Researcher: The target is the OmpR/PhoB-type domain-containing protein from Massilia, and its sequence is MMGTMTRDERAGYTLSFADFDIEPRLRRLSRGGAVVRIGARAFDILWLLAEAPGQVLEHRYLLERAWAGRVVGEANLRVQIAALRRALDVEGVERYILNVPGRGYLLTAAVVRR
The binder is a nanobody, numbered like the target straight along its chain, and it starts as QVQLVESGGGSVQAGGSLRLSCAASGYTNSIKYSAWFRQAPGKGDERVAVIISSNGATNYADSVKGRFTISQDNAKNTVYLQMNSLKPEDTALYYCASGEEIGPGDLRLNWGQGTQVTVSS

Predicted starting complex, target first:
Amino acid sequence: MMGTMTRDERAGYTLSFADFDIEPRLRRLSRGGAVVRIGARAFDILWLLAEAPGQVLEHRYLLERAWAGRVVGEANLRVQIAALRRALDVEGVERYILNVPGRGYLLTAAVVRR
Amino acid sequence: QVQLVESGGGSVQAGGSLRLSCAASGYTNSIKYSAWFRQAPGKGDERVAVIISSNGATNYADSVKGRFTISQDNAKNTVYLQMNSLKPEDTALYYCASGEEIGPGDLRLNWGQGTQVTVSS
């Protein structure tokens, strides 16, 4: 009973804020149930930010984690952040991903893990 | 010039409660979010709680969930941390931070000097 039900639960969880849902196991972002398409790097960055909401994640940390140790410049990170901002900021909705110049980025949202 | 002044710290027995305040002044831009951090002796900084100024949304460190509550009074430019069921492990210098919006999507972090909380068994 517990083993059967918990197999998928052990493998997956959801991080939710506003009307967005992040499902890491499925690598899926949705808004109000509809899939929001973003690239793999953008998804990894959003997932890292949503695991530590309100915490500034340094540029170096994000580059190392989202690019699996490949040597890439900050311009690649900025491109992915711009894509995330477009995907998350719709028509005057509060800006969720904020920059701390010289430091990194943070997600300014109440995130619930379920 | 932004100033953040913490108050409400002190000594309390385990199981007790304290309410910290962080009064802000000197802002020239909107405050996007506020946070409480703590630094225990010999340890690094820990983000304790965050509140998003515009909608009141909150996030907490796992170590304090269910015991601590962050809140705000925008009319007084003050952020609070209600700390209940205090443990000796909560002993630390508590300080607040604010995220002042200095451009579209850009924040400047401002820091207070801190208030000491000591929890004895």
Every structure and every binding effect discussed here is computed, not measured. What does phenylalanine in place of Leu109, in the third binding loop (CDR3), do?

Modeller: It is strongly disfavored by the calculation, so the starting design remains the incumbent. Leu109 rests against the target's Val100, a strand residue. With phenylalanine the model finds no reliable placement, so there are no new contacts to compare. The larger ring may simply not fit there.

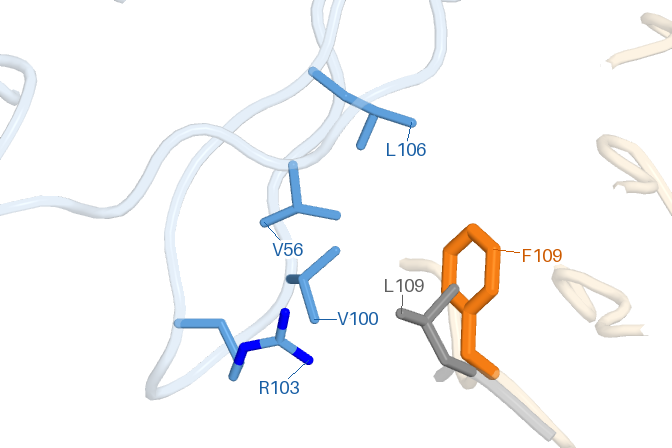
Phenylalanine (orange) in place of Leu109 (gray), laid onto the earlier design's pose, near target Val56, Val100, Arg103 and Leu106 (blue). These views use one predicted model apiece and draw its polar contacts as dashes; the text follows the consensus of the predictions, so the two can differ.

Researcher: Round two is leucine in place of Ile102, also in CDR3.

Modeller: The calculation strongly disfavors this one too, and the incumbent stays. Ile102 has no steady contact with the target, and the leucine variant gets no trustworthy pose. The contacts do not explain so large an effect from so small a change.

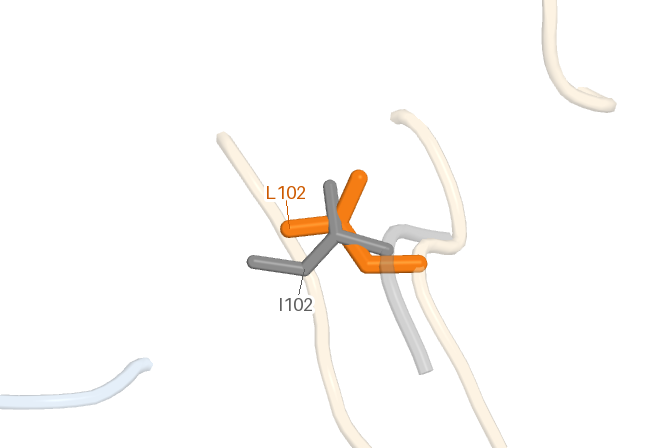
Leucine in place of Ile102, laid onto the earlier design's pose, with no target residue close enough to be drawn.

Researcher: Next come two mutations together: phenylalanine in place of Tyr33 in CDR1, and leucine in place of Asp106 in CDR3.

Modeller: Strongly disfavored, with no change of incumbent. Tyr33 packs against target Leu106, while the binder's Asp106 hydrogen-bonds to target Asn99 and touches target Pro101. The model cannot place the double variant with confidence. Leucine cannot make a side-chain hydrogen bond to Asn99, which may contribute, but the pair cannot be separated.

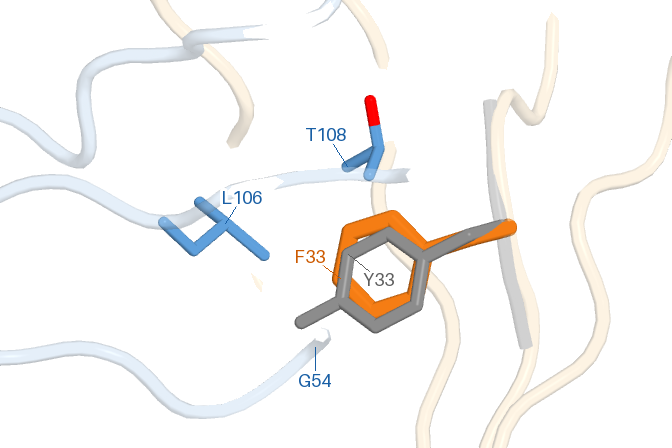
Phenylalanine in place of Tyr33, laid onto the earlier design's pose, near target Gly54, Leu106 and Thr108.

Researcher: What about glycine in place of Asn29 in CDR1, with threonine in place of Asp106?

Modeller: This pair is disfavored by the calculation, though less severely, and the incumbent holds. Residue 29 has no steady target contact before or after. Thr106 still packs on target Pro101 but loses the hydrogen bond to Asn99. That lost bond is a likely reason, although a contribution from Gly29 cannot be excluded.

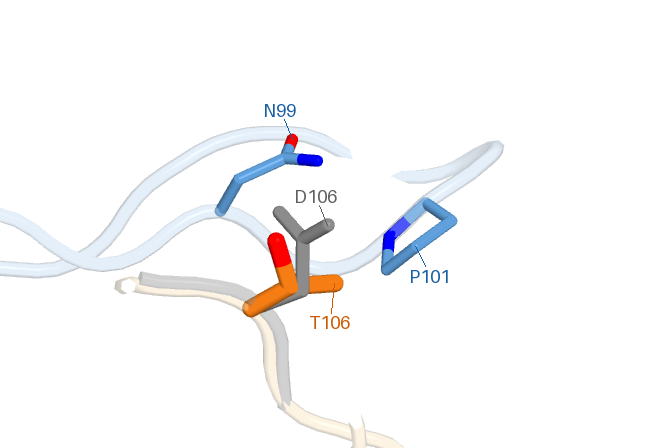
Threonine in place of Asp106, near target Asn99 and Pro101.

Researcher: The following round puts isoleucine in place of Lys32 in CDR1 and serine in place of Val50 in CDR2.

Modeller: The calculation favors the pair, which becomes the new incumbent. On paper it gives something up: Lys32 had a salt bridge with target Glu94 and packed on Leu98, and Ile32 only grazes Leu98. Val50 packed on target Gly54, where Ser50 makes only light contact. The gains are at neighbors: Tyr33's side chain now hydrogen-bonds to the backbone of Gly54, and Ala57 also packs on target Ala109. Those gains may outweigh the losses, but credit cannot be divided between the two mutations.

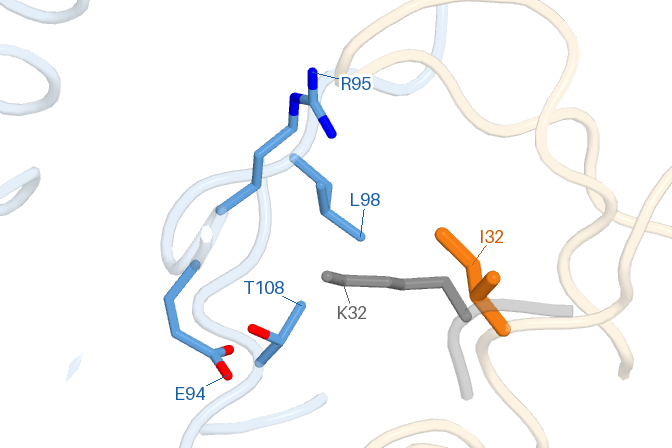
Isoleucine in place of Lys32, near target Glu94, Arg95, Leu98 and Thr108.

Researcher: Now a single mutation in CDR3: phenylalanine in place of Gly105.

Modeller: It is strongly favored by the calculation and carried forward as the incumbent. Gly105 offered only backbone hydrogen bonds, to target Arg85 and Asn99. Phe105 keeps the one with Asn99, gives up the one to Arg85, and packs its side chain on Arg85 and Arg95. Nearby, Glu101 forms a salt bridge with Arg95, and the backbone of Pro104 hydrogen-bonds to that same arginine. An aromatic ring can sit well against positively charged arginines, which probably helps here.

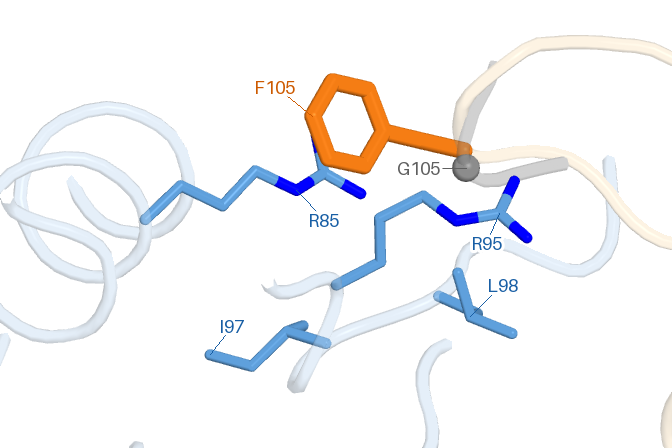
Phenylalanine in place of Gly105, near target Arg85, Arg95, Ile97 and Leu98.

Researcher: Does valine in place of Phe105 work, combined with aspartate in place of Leu109?

Modeller: The calculation strongly disfavors it, and the incumbent is unchanged. Phe105 packs on the two arginines and Leu109 on target Val100; the variant has no dependable pose. Valine lacks the aromatic ring, and aspartate puts a charge where a greasy side chain met valine. Either could be to blame.

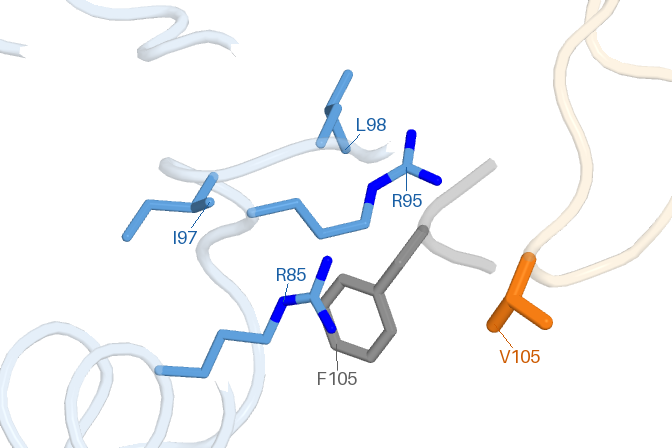
Valine in place of Phe105, laid onto the earlier design's pose, near target Arg85, Arg95, Ile97 and Leu98.

Researcher: In CDR2, consider threonine in place of Asn55 and leucine in place of Asn59.

Modeller: Strongly disfavored; the incumbent stays. Asn59 packs on target Pro53, and its side chain hydrogen-bonds to the backbone of Ala109 and Val111. Leu59 keeps the packing but loses both bonds, as a nonpolar side chain must. Asn55's faint touch on Thr108 also disappears with threonine. The lost bonds at 59 are the likelier cause, though the pair was not split.

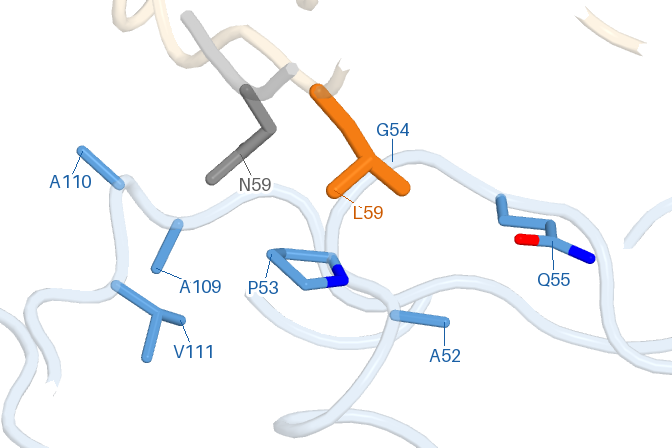
Leucine in place of Asn59, near target Pro53, Gly54, Ala109, Ala110 and Val111.

Researcher: Methionine in place of Ala57 in CDR2 comes next, together with phenylalanine in place of Leu109.

Modeller: This is strongly disfavored by the calculation, leaving the incumbent in place. Ala57 packs on target Ala109 and Ala110, whereas Met57 only brushes Ala110. Phe109 gains Val56 while keeping Val100, so more contact at 109 does not rescue the design. Methionine may be too bulky for its spot, but the shares are unknown.

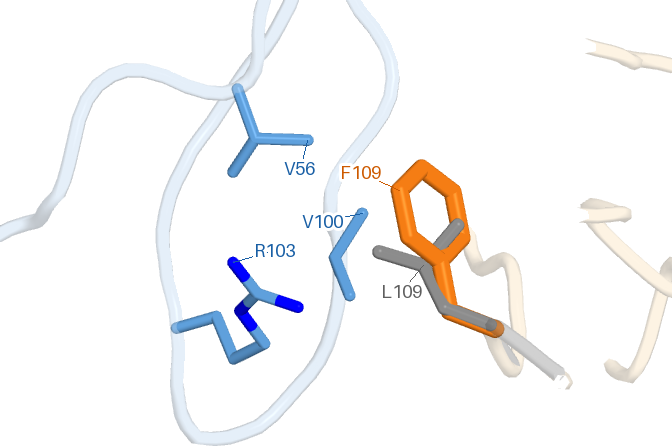
Phenylalanine in place of Leu109, near target Val56, Val100 and Arg103.

Researcher: And isoleucine in place of Ala57, on its own?

Modeller: Disfavored, so the incumbent survives. Ile57 still packs on target Ala109 and Ala110, but neighboring Asn59 loses its hydrogen bond to the backbone of Val111. The extra bulk probably disturbs that neighbor.

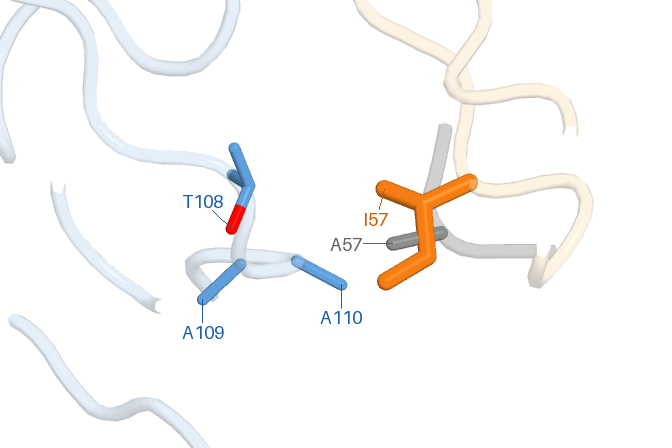
Isoleucine in place of Ala57, near target Thr108, Ala109 and Ala110.

Researcher: The next pair is valine in place of Ser50 and glycine in place of Phe105.

Modeller: The calculation strongly disfavors it, and the incumbent remains. Val50 packs more firmly on target Gly54, and binder Leu107 picks up Val100 and Leu106. Gly105, however, loses the packing on both arginines, recovering only a backbone hydrogen bond to Arg85. Pro104's bond to Arg95 and Asp106's packing on Pro101 go as well. Losing the aromatic side chain is the probable main cost, in line with the round that introduced it.

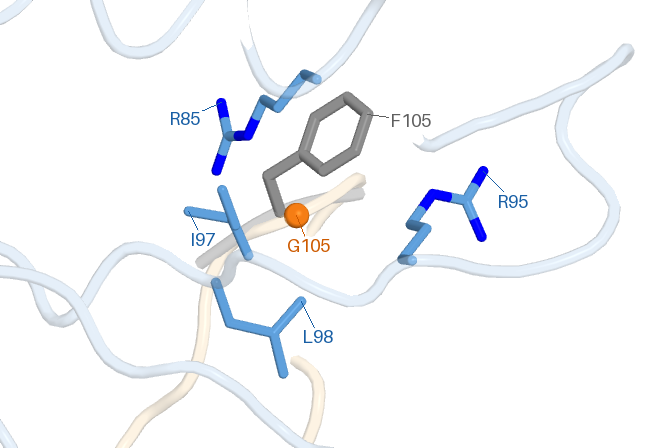
Glycine in place of Phe105, near target Arg85, Arg95, Ile97 and Leu98.

Researcher: How does tyrosine in place of Asn59 fare alongside glutamate in place of Leu109?

Modeller: It is disfavored by the calculation, and the incumbent stands. Tyr59 retains the packing on target Pro53 and the bond to Ala109's backbone, but not the one to Val111's. Glu109 still packs on Val100 and adds a salt bridge with target Arg103. Elsewhere, Tyr33 loses its hydrogen bond to Gly54 and Arg47 its bond to Pro53, while Ser50 gains one to Gly54. With gains and losses this mixed, the contacts do not single out a cause.

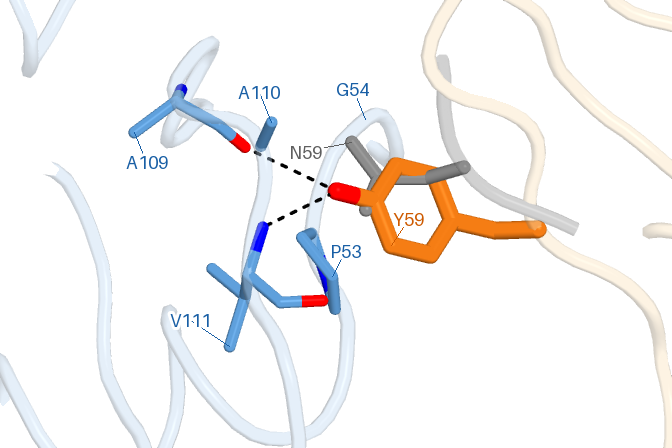
Tyrosine in place of Asn59, near target Pro53, Gly54, Ala109, Ala110 and Val111.

Researcher: Then tyrosine in place of Ala57, with threonine in place of Asp106.

Modeller: Strongly disfavored, and the incumbent is kept. Tyr57 packs only on target Ala110, and Asn59 loses both of its backbone hydrogen bonds. Arg47's bond to the backbone of Pro53 breaks too. Thr106 keeps Pro101 but again lacks the bond to Asn99. Tyrosine's size likely disrupts the region around 57, with Thr106 possibly adding to the cost.

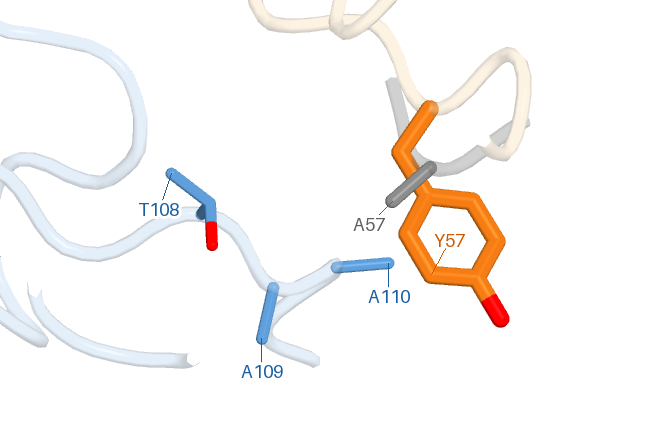
Tyrosine in place of Ala57, near target Thr108, Ala109 and Ala110.

Researcher: Take phenylalanine in place of Asn59, alone.

Modeller: The calculation neither favors nor disfavors it, so the incumbent is retained. Phe59 loses both hydrogen bonds but packs broadly on target Pro53, Gly54, Ala109 and Ala110. Ser50 and Asn55 gain hydrogen bonds to the backbone of Gly54 and Thr108, while Tyr33 and Ala57 lose some packing. The wide nonpolar contact plausibly offsets the missing polar one.

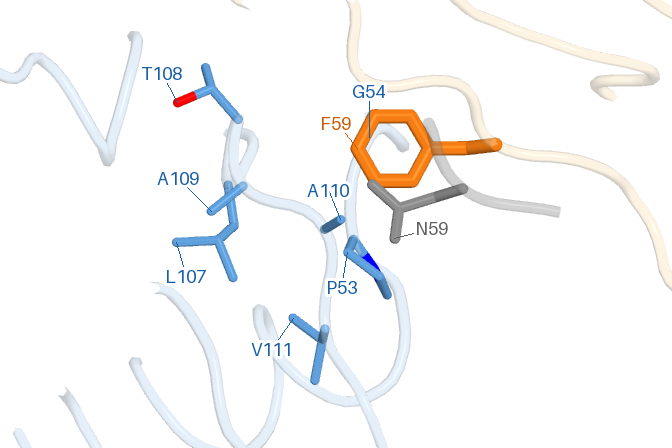
Phenylalanine in place of Asn59, near target Pro53, Gly54, Ala109, Ala110 and Val111.

Researcher: The next round pairs asparagine in place of Tyr33 with alanine in place of Ile52 in CDR2.

Modeller: Strongly disfavored, with the incumbent untouched. Tyr33 packs on target Gly54 and Leu106 and hydrogen-bonds to Gly54's backbone; Ile52 packs on Thr108. No reliable pose emerges for the variant. Both replacements are smaller, so lost packing is a reasonable suspicion, without showing which matters more.

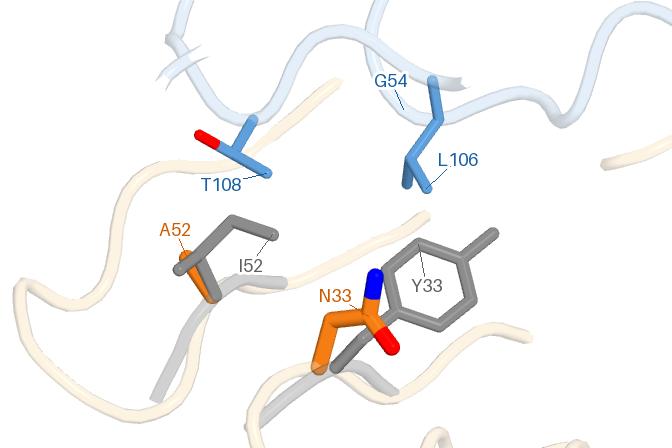
Asparagine in place of Tyr33 and alanine in place of Ile52, laid onto the earlier design's pose, near target Gly54, Leu106 and Thr108.

Researcher: What happens with leucine in place of Ser54 in CDR2 and isoleucine in place of Leu107 in CDR3?

Modeller: The pair is favored by the calculation and becomes the incumbent. Ser54 had no steady contact; Leu54 packs on target Arg95. Ile107 keeps Leu98 and the backbone hydrogen bond with Asn99, and adds Val100. Ile102 now packs on Pro101 as well. The added nonpolar contact probably helps, but the credit is shared.

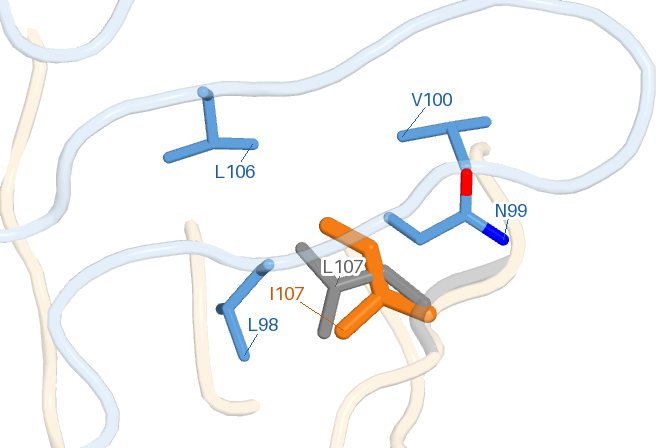
Isoleucine in place of Leu107, near target Leu98, Asn99, Val100 and Leu106.

Researcher: So which design is best overall?

Modeller: The one from that round, strongly favored over the start by the calculation. It carries Ile32, Ser50, Leu54, Phe105 and Ile107: QVQLVESGGGSVQAGGSLRLSCAASGYTNSIIYSAWFRQAPGKGDERVASIISLNGATNYADSVKGRFTISQDNAKNTVYLQMNSLKPEDTALYYCASGEEIGPFDIRLNWGQGTQVTVSS

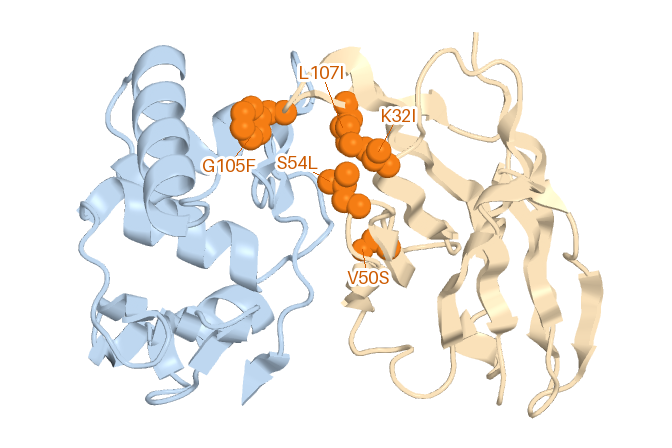
The whole final complex, with the target in pale blue, the binder in pale orange and the side chains that differ from the start as orange spheres.

Researcher: What does this target want from a binder?

Modeller: The predictions most clearly favor an aromatic side chain at 105, against target Arg85 and Arg95; phenylalanine there was tested alone. Leu54 also reaches Arg95, but its benefit is not separated from that of Ile107, which lies along target Leu98 and Val100.

Position 109 favors leucine: phenylalanine fails alone, and phenylalanine, aspartate and glutamate all fail in pairs. Position 57 favors small alanine, since isoleucine alone is disfavored and methionine and tyrosine do badly in pairs. At 59, asparagine's hydrogen bonds or phenylalanine's broad packing serve about equally, while leucine and tyrosine sit in disfavored pairs. Ile102 is best left alone, for reasons the contacts do not show.

Keeping Asp106, for its bond to target Asn99, and Tyr33, for target Gly54 and Leu106, looks prudent, as does keeping Ile52 against Thr108. Those three were changed only in pairs, so the evidence is weaker. The same doubt covers Ile32 and Ser50, which are favored only together.

What to avoid, then, is bulk at 57, charge or a larger ring at 109, and losing the aromatic ring at 105.